# Nanobody variants against a DUF2750 domain-containing protein

Target, a DUF2750 domain-containing protein from Gammaproteobacteria: MSVEIIGDREFITSVQGQDGVWVLMAGQSLYALPAEGGRALPVWSSAEKAEVFAENLNQRGLSPVFVPMSNFLGADWLGSSSLQIVDVLASPRYGQESLTYTADELRAKLKT

Starting nanobody, numbered sequentially along the chain: EVQLVESGGGLVQAGGSLRLSCVASGITVERLAAAWYRQPPGNERDWVATIPVFYIRLADSVKGRFTVSRDNAKNTLYLQMNSLEPEDTATYYCWDAVHDIWGQGTLVTVSS

This is the structural model for those sequences.
């Protein structure tokens, strides 16, 4: 049994139900991690999960920001050549391995 | 005050090994969202590795040769570099993604 399989359904259902995802921002700066060919973007299925993660980073000034699904799937986020998002971390919990999609995988799952 | 201090650089022959350290103060490495970068002479900084347990990645150019680790008791992040090549010559930096803080860097020179 894989934690990824169970978490996959819960994450997808939740973000579809709220019609968007939460990200973390410090002012205008998006919290993201470096990766091969671009960035890995953590996103959360709730503001509360994002807040818990930010507190574990011991970072002041990080706030959850909601991104509507149409923007997230579009050219401003997953389709953005400037952000170059290659991986998405689905509701990561600090200190644990995360459920990760490639940007292409997640876009395909969320369009259906 | 959050500070990152790299050490362990030096001159080494091709095929050799070095272990770089990044000692953090003012923040615990358990809570640090960190990465290693390198800047070859006359070039831009290039991403080498992303360290947090929720997303560990290494650049394709160093996979199989470099590994990352941490020692929470010593508040230290490590970059183990094996099978060094002249192309690995660079100043190596650790970076805190949350606070956007860089260490001063440690120079690695790999001679043929």
């Amino acid at each position: 049994m894989s934690v990824e399989i169970i978490g996959d359904r819960e994450f997808i259902t939740s973000v579809q139900g709220q019609d968007g995802v939460w990200v973390l921002m410090a002012g205008q700066s998006l919290y993201a991690l470096p990766a091969e060919g671009g960035r890995a973007l953590p996103v959360w299925s709730s503001a509360e999960k994002a807040e818990v993660f930010a507190e574990n980073l011991n970072q002041r000034g990080l706030s959850p920001v909601f991104v509507p699904m149409s923007n997230f799937l579009g050219a401003d986020w997953l389709g953005s050549s400037s952000l170059q998002i290659v991986d998405v971390l689905a509701s990561p919990r600090y200190g644990q391995e995360s459920l990760t999609y490639t940007a292409d995988e997640l876009r395909a799952k969320l369009k259906t | 005050e959050v500070q990152l201090v790299e050490s362990g650089g030096g001159l080494v022959q091709a095929g050799g090994s070095l272990r770089l350290s990044c000692v953090a103060s003012g923040i615990t490495v358990e809570r640090l969202a960190a990465a290693w970068y390198r800047q070859p002479p006359g070039n831009e900084r290039d991403w080498v590795a992303t360290i947090p347990v929720f997303y560990i990645r290494l650049a394709d150019s160093v996979k199989g040769r470099f590994t990352v680790s941490r020692d929470n008791a010593k508040n230290t992040l490590y970059l183990q570099m094996n099978s060094l090549e002249p192309e690995d010559t660079a100043t190596y930096y650790c970076w805190d993604a949350v606070h956007d803080i860089w260490g001063q860097g440690t120079l690695v020179t790999v001679s043929s």

Nothing was measured in the laboratory: all structures were computed, and each outcome was judged from the predicted interface.

## 1. Val29Thr + Arg31Asn + Ala59Val

Predicted binding was sharply reduced. In the binder's CDR1, Arg31 had hydrogen-bonded to the backbone of target Asn56 and rested against Leu57 and Asn58. The shorter Asn31 kept only a backbone hydrogen bond to target Tyr94. Positions 29 and 59 made little contact before or after, making arginine's loss a plausible but unisolated cause.

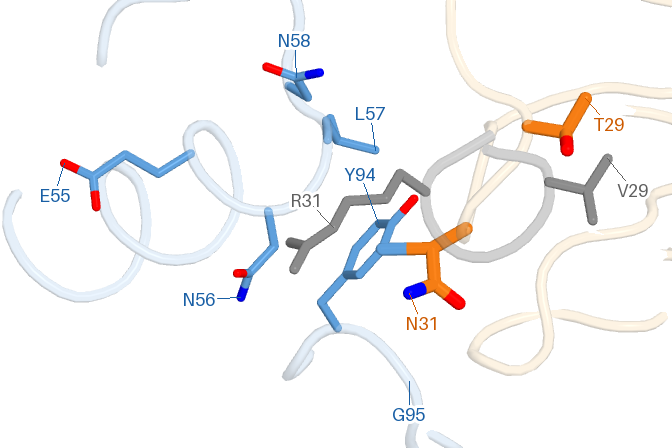
Arg31Asn and Val29Thr near target Asn56, Leu57, Asn58 and Tyr94, with old side chains gray, new ones orange and target residues blue. Only one of the repeated predictions is pictured each time, with dashes for its possible hydrogen bonds; the description keeps to bonds found in a majority of the models.

## 2. Leu32Phe + Val53Leu + Phe54His

This variant was far inferior by the score. In CDR2, the more polar His54 lost phenylalanine's hydrophobic contacts with target Leu33 and Leu89, while Leu53 no longer touched target Gln96. New backbone hydrogen bonds, from Phe32 to target Tyr94 and His54 to target Gln96, apparently did not compensate.

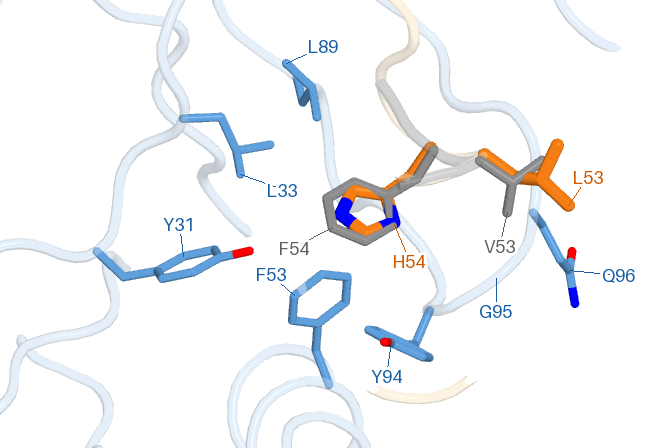
Phe54His and Val53Leu beside target Leu33, Phe53, Leu89 and Gln96.

## 3. Ala33Glu + Ala35Met + Val98Ile

By the model, binding became much less likely. Binder Ala33 and Val98 had both lain against target Tyr31, and Ala35 had grazed target Pro34. The larger replacements may have crowded this surface, but no reliable complex emerged to show it.

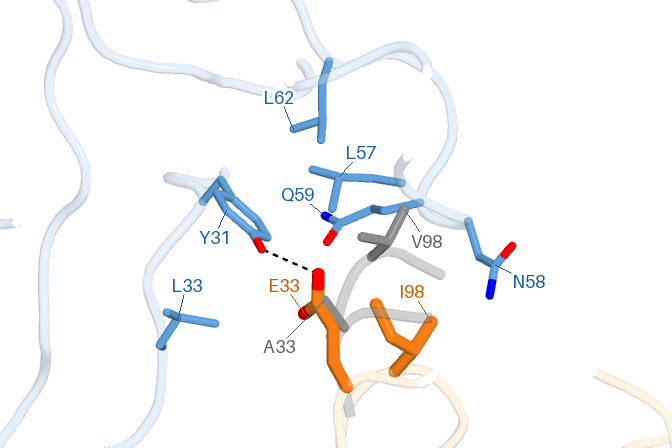
Ala33Glu and Val98Ile near target Tyr31 and Gln59.

## 4. Tyr55Met

This single edit was predicted to diminish binding severely, leaving the binder's placement uncertain. Tyr55 in CDR2 had contacted target Leu33, Ala35, Ala40 and Leu89 and hydrogen-bonded to Asp87. Methionine offers neither the ring nor the hydroxyl, suggesting that this combination anchored the interface.

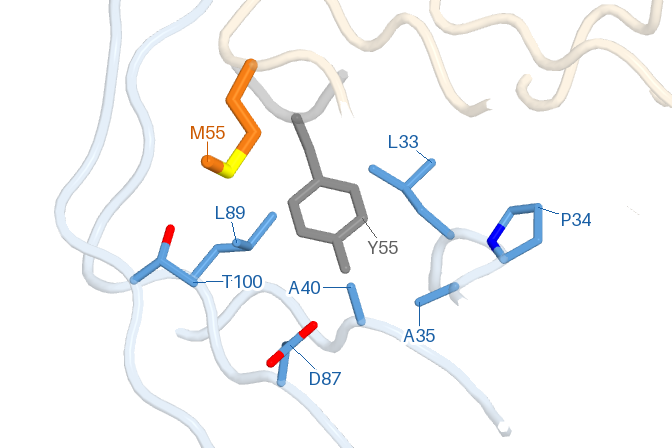
Tyr55Met among target Leu33, Ala40, Asp87 and Leu89.

## 5. Ala33Leu + Tyr55Trp + Val98Arg

Predicted binding again fell steeply, and the model found no dependable pose. Tryptophan kept binder position 55 aromatic, but was bulkier and lacked the hydroxyl suited to target Asp87. The other edits enlarged residues facing target Tyr31, so the cause could not be assigned.

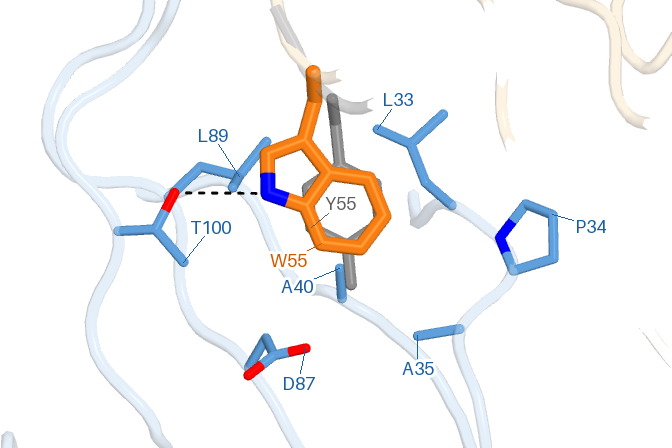
Tyr55Trp beside target Leu33, Asp87 and Leu89.

## 6. Thr50Asp + Tyr55Asp + Trp95Phe

The combination was much less likely to bind, by the model, and could not be placed with confidence. Binder Thr50 had hydrogen-bonded to the backbone of target Pro34, against which Trp95 also rested. In the original pose, the aspartates would have brought negative charge near target Leu33 and Asp87, probably suiting neither.

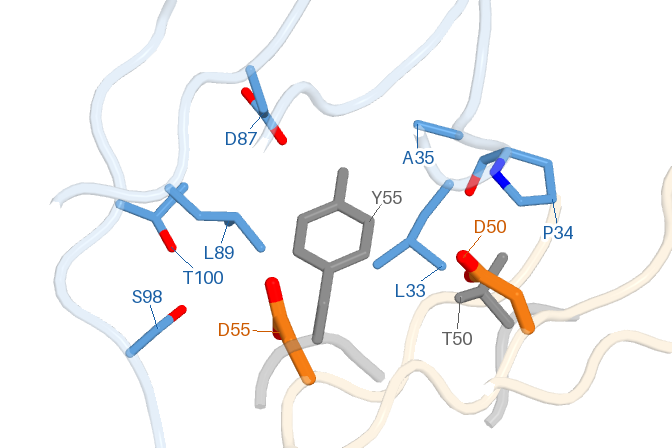
Tyr55Asp and Thr50Asp laid onto the earlier design's pose, near target Leu33, Pro34 and Asp87.

## 7. Val53Ser

Predicted binding improved, and this variant replaced the starting design as the current lead. Binder Val53 had leaned on target Gly95 and Gln96, whereas serine hydrogen-bonded to the Gly95 backbone. A small polar residue seemed better matched to this loop. Binder Phe54 also gained contact with target Pro92, although Glu30 lost its backbone bond to target Tyr94.

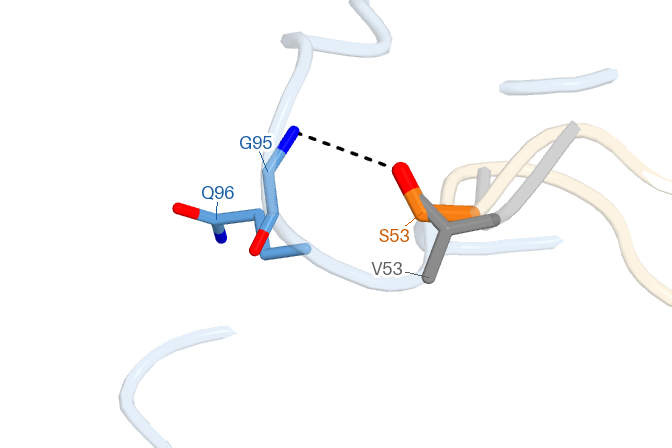
Val53Ser beside target Gly95 and Gln96.

## 8. Pro52Leu

Predicted binding was essentially unchanged, and the edit was not retained. Proline in CDR2 had made no steady contact, while leucine reached target Leu33 and Phe53. The pose shifted, however, and binder Phe54 lost those same partners, so one hydrophobic contact appeared simply to replace another.

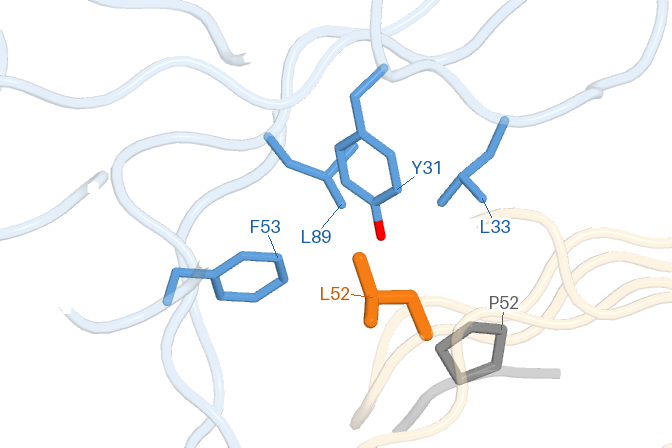
Pro52Leu beside target Leu33 and Phe53.

## 9. Val98His

The variant was inferior to the current lead by the score. In CDR3, histidine kept valine's contacts with target Tyr31 and Gln59 and hydrogen-bonded to the latter, but lost Leu57. Neighboring binder His99 gave up its own bond to Gln59, so there may have been no net polar gain.

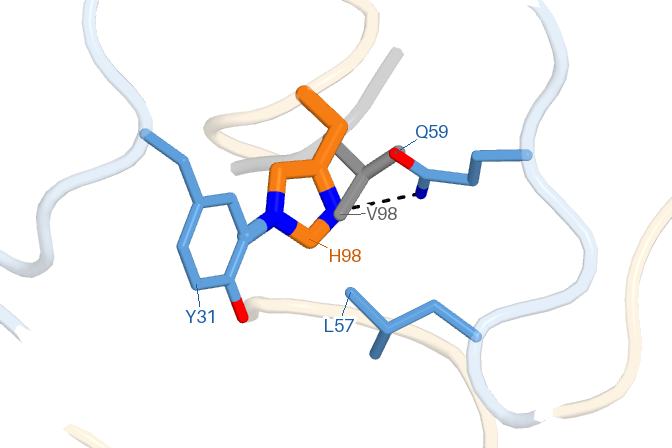
Val98His near target Tyr31, Leu57 and Gln59.

## 10. Phe54Met

This edit was predicted to diminish binding. Methionine preserved contacts with target Leu33, Phe53 and Leu89 but lost Pro92 and Tyr94, and binder Arg31, Ala33 and Trp47 each lost a contact. In this pose, the ring probably filled the hydrophobic site better than a flexible chain.

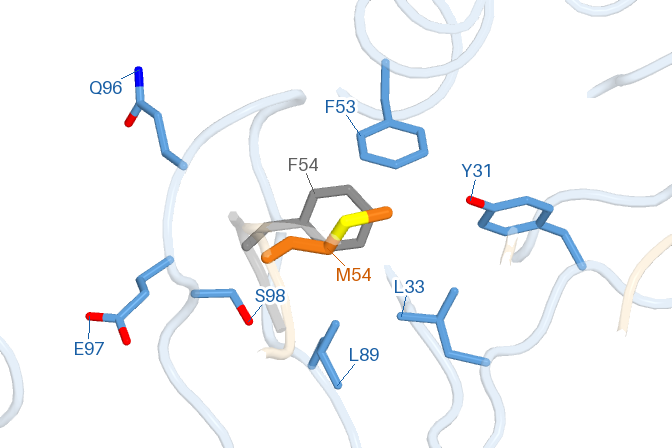
Phe54Met among target Leu33, Phe53 and Leu89.

## 11. Ala97Asn

By the score, this variant was level with the current lead, which was kept. Ala97 in CDR3 had only brushed target Ala32 and Leu33, whereas asparagine hydrogen-bonded to the Ala32 backbone. Binder Ala33 and Val98 both lost contact with target Tyr31, perhaps cancelling the gain.

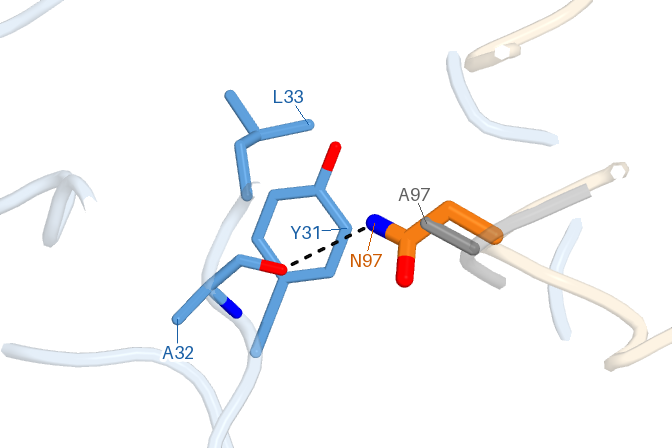
Ala97Asn near target Tyr31, Ala32 and Leu33.

## 12. Pro52Leu + Ala97Asn + Val98His

Together these edits were predicted to boost binding, although none had done so alone, and all were carried into the current lead. Binder Leu52 nestled against target Leu33, Phe53 and Tyr94, while Phe54 left Leu33. Asn97 bonded to the backbone of target Ala32, and His98 now hydrogen-bonded to target Tyr31 and Tyr94 while retaining Leu57. Both CDR3 residues also formed backbone bonds to target Arg60. The edits seemed to support a jointly adjusted fit.

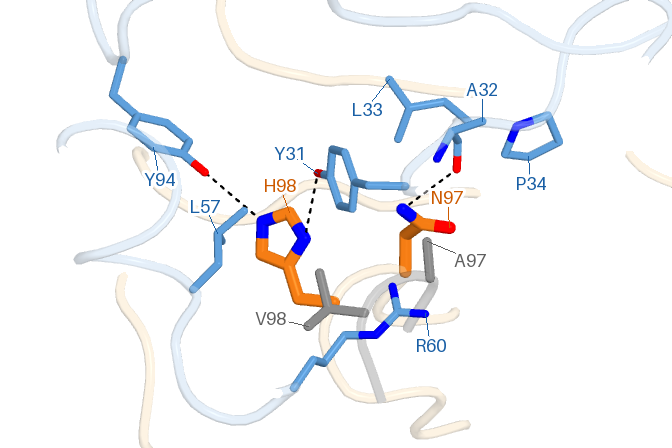
Val98His and Ala97Asn near target Tyr31, Ala32, Arg60 and Tyr94.

## 13. Arg31Ser

Predicted binding was reduced. In the current lead, binder Arg31 hydrogen-bonded to target Asn56 and lay against Tyr94. Serine, probably too short, hardly reached either, and the CDR3 bonds to target Arg60 also disappeared.

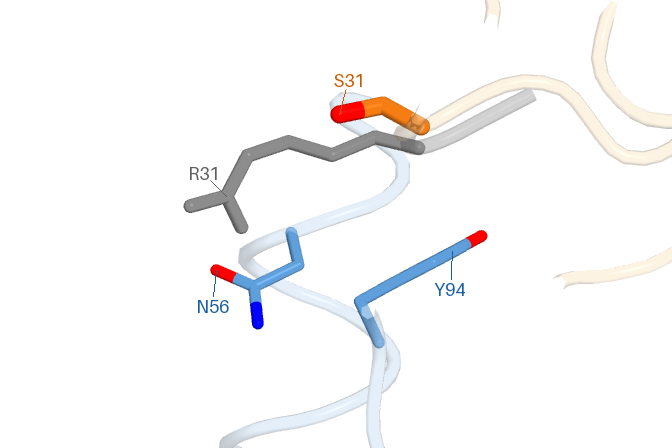
Arg31Ser near target Asn56 and Tyr94.

## 14. Arg31Glu

Charge reversal made binding far less likely, by the model. Glutamate lost the hydrogen bond to target Asn56, making only a backbone bond to Tyr94, and binder Leu52 separated from target Phe53 and Tyr94. With the serine result, this suggested a need for arginine's reach and hydrogen-bond donors, with negative charge possibly an added penalty.

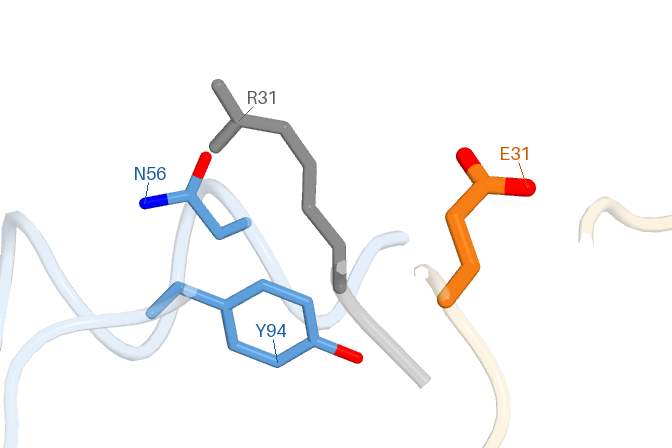
Arg31Glu near target Asn56 and Tyr94.

## 15. Phe54Met

Retested on the current lead, this edit proved superior by the score and was adopted. Binder Leu52 now occupied the hydrophobic site, and Phe54 lay along target Gly95, Gln96 and Glu97, where a ring was presumably less useful. Methionine kept those partners, so its own contacts did not explain the gain. Elsewhere, binder Ile27 and Thr28 engaged target Asn58, and Glu30 regained its backbone bond to target Tyr94.

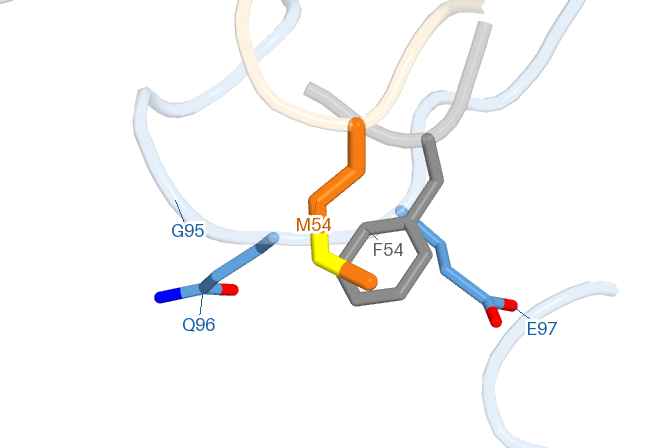
Phe54Met along target Gly95, Gln96 and Glu97.

## 16. Glu30Met

Predicted binding declined. Position 30 in CDR1 bonded to target Tyr94 through its backbone both before and after. Binder Tyr55 and Arg57 lost their contacts with target Thr100, but the local contacts did not reveal why.

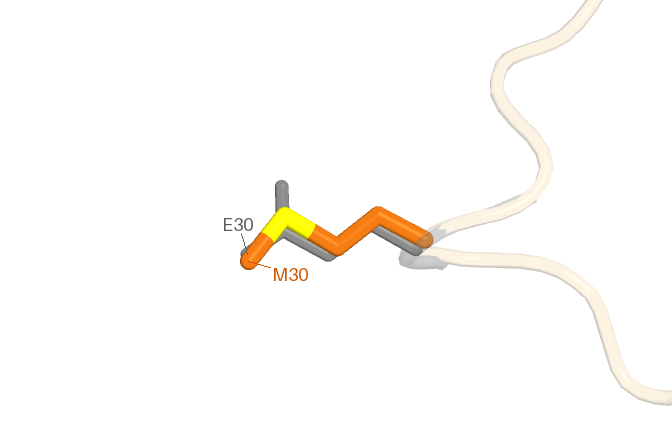
Glu30Met, with no target residue close enough to be drawn.

## 17. Arg31Glu + Leu52Ile + Tyr55Phe

The variant was markedly inferior by the score. Binder Glu31 lost arginine's bond to the backbone of target Glu55 and its contacts with Asn56 and Leu57. Branched Ile52 no longer reached target Phe53, and Phe55, lacking a hydroxyl, lost the bond to target Asp87. Each loss could have contributed.

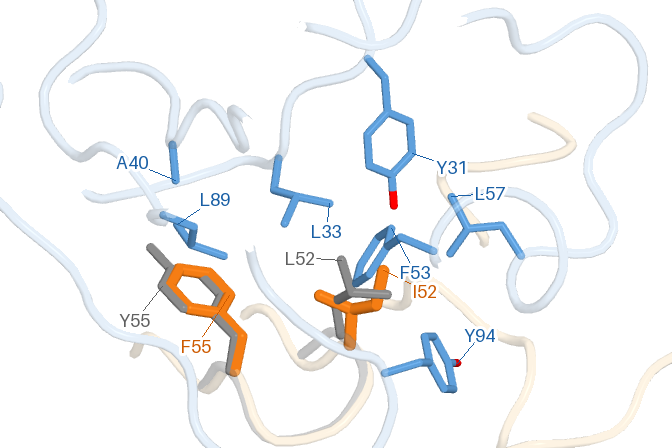
Tyr55Phe and Leu52Ile near target Leu33, Phe53, Leu89 and Tyr94.

## The best design and the target's preferences

The best design, from variant 15, carried Pro52Leu + Val53Ser + Phe54Met + Ala97Asn + Val98His. It had a confidently modelled interface and much better predicted binding than the start.

Its sequence was: EVQLVESGGGLVQAGGSLRLSCVASGITVERLAAAWYRQPPGNERDWVATILSMYIRLADSVKGRFTVSRDNAKNTLYLQMNSLEPEDTATYYCWDNHHDIWGQGTLVTVSS

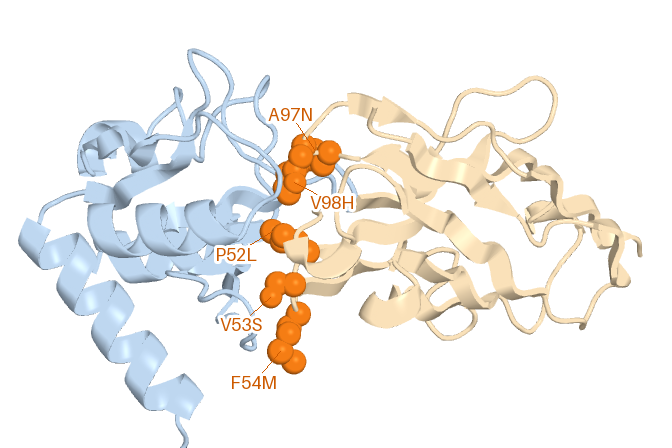
The final complex, with the target pale blue, the binder pale orange and side chains differing from the start as orange spheres.

The predictions favored tyrosine at binder position 55, covering target Leu33, Ala40 and Leu89 while bonding to Asp87, and arginine at 31, reaching target Glu55 through Leu57. They favored a small polar serine at 53, beside target Gly95. Leucine at 52, against target Leu33, Phe53 and Tyr94, helped only as part of a set with the hydrogen-bonding Asn97 and His98, which faced target Ala32 and Tyr31. Methionine at 54 was preferred only once that set was present.

Binder Trp47, Thr50 and Trp95 around target Pro34, and the salt bridge from binder Arg57 to target Asp87, persisted but were never tested individually. The predictions argued against replacing Tyr55, placing short or acidic residues at 31, and substituting methionine for Glu30. Larger residues at binder position 33 also fared poorly, though only in combinations.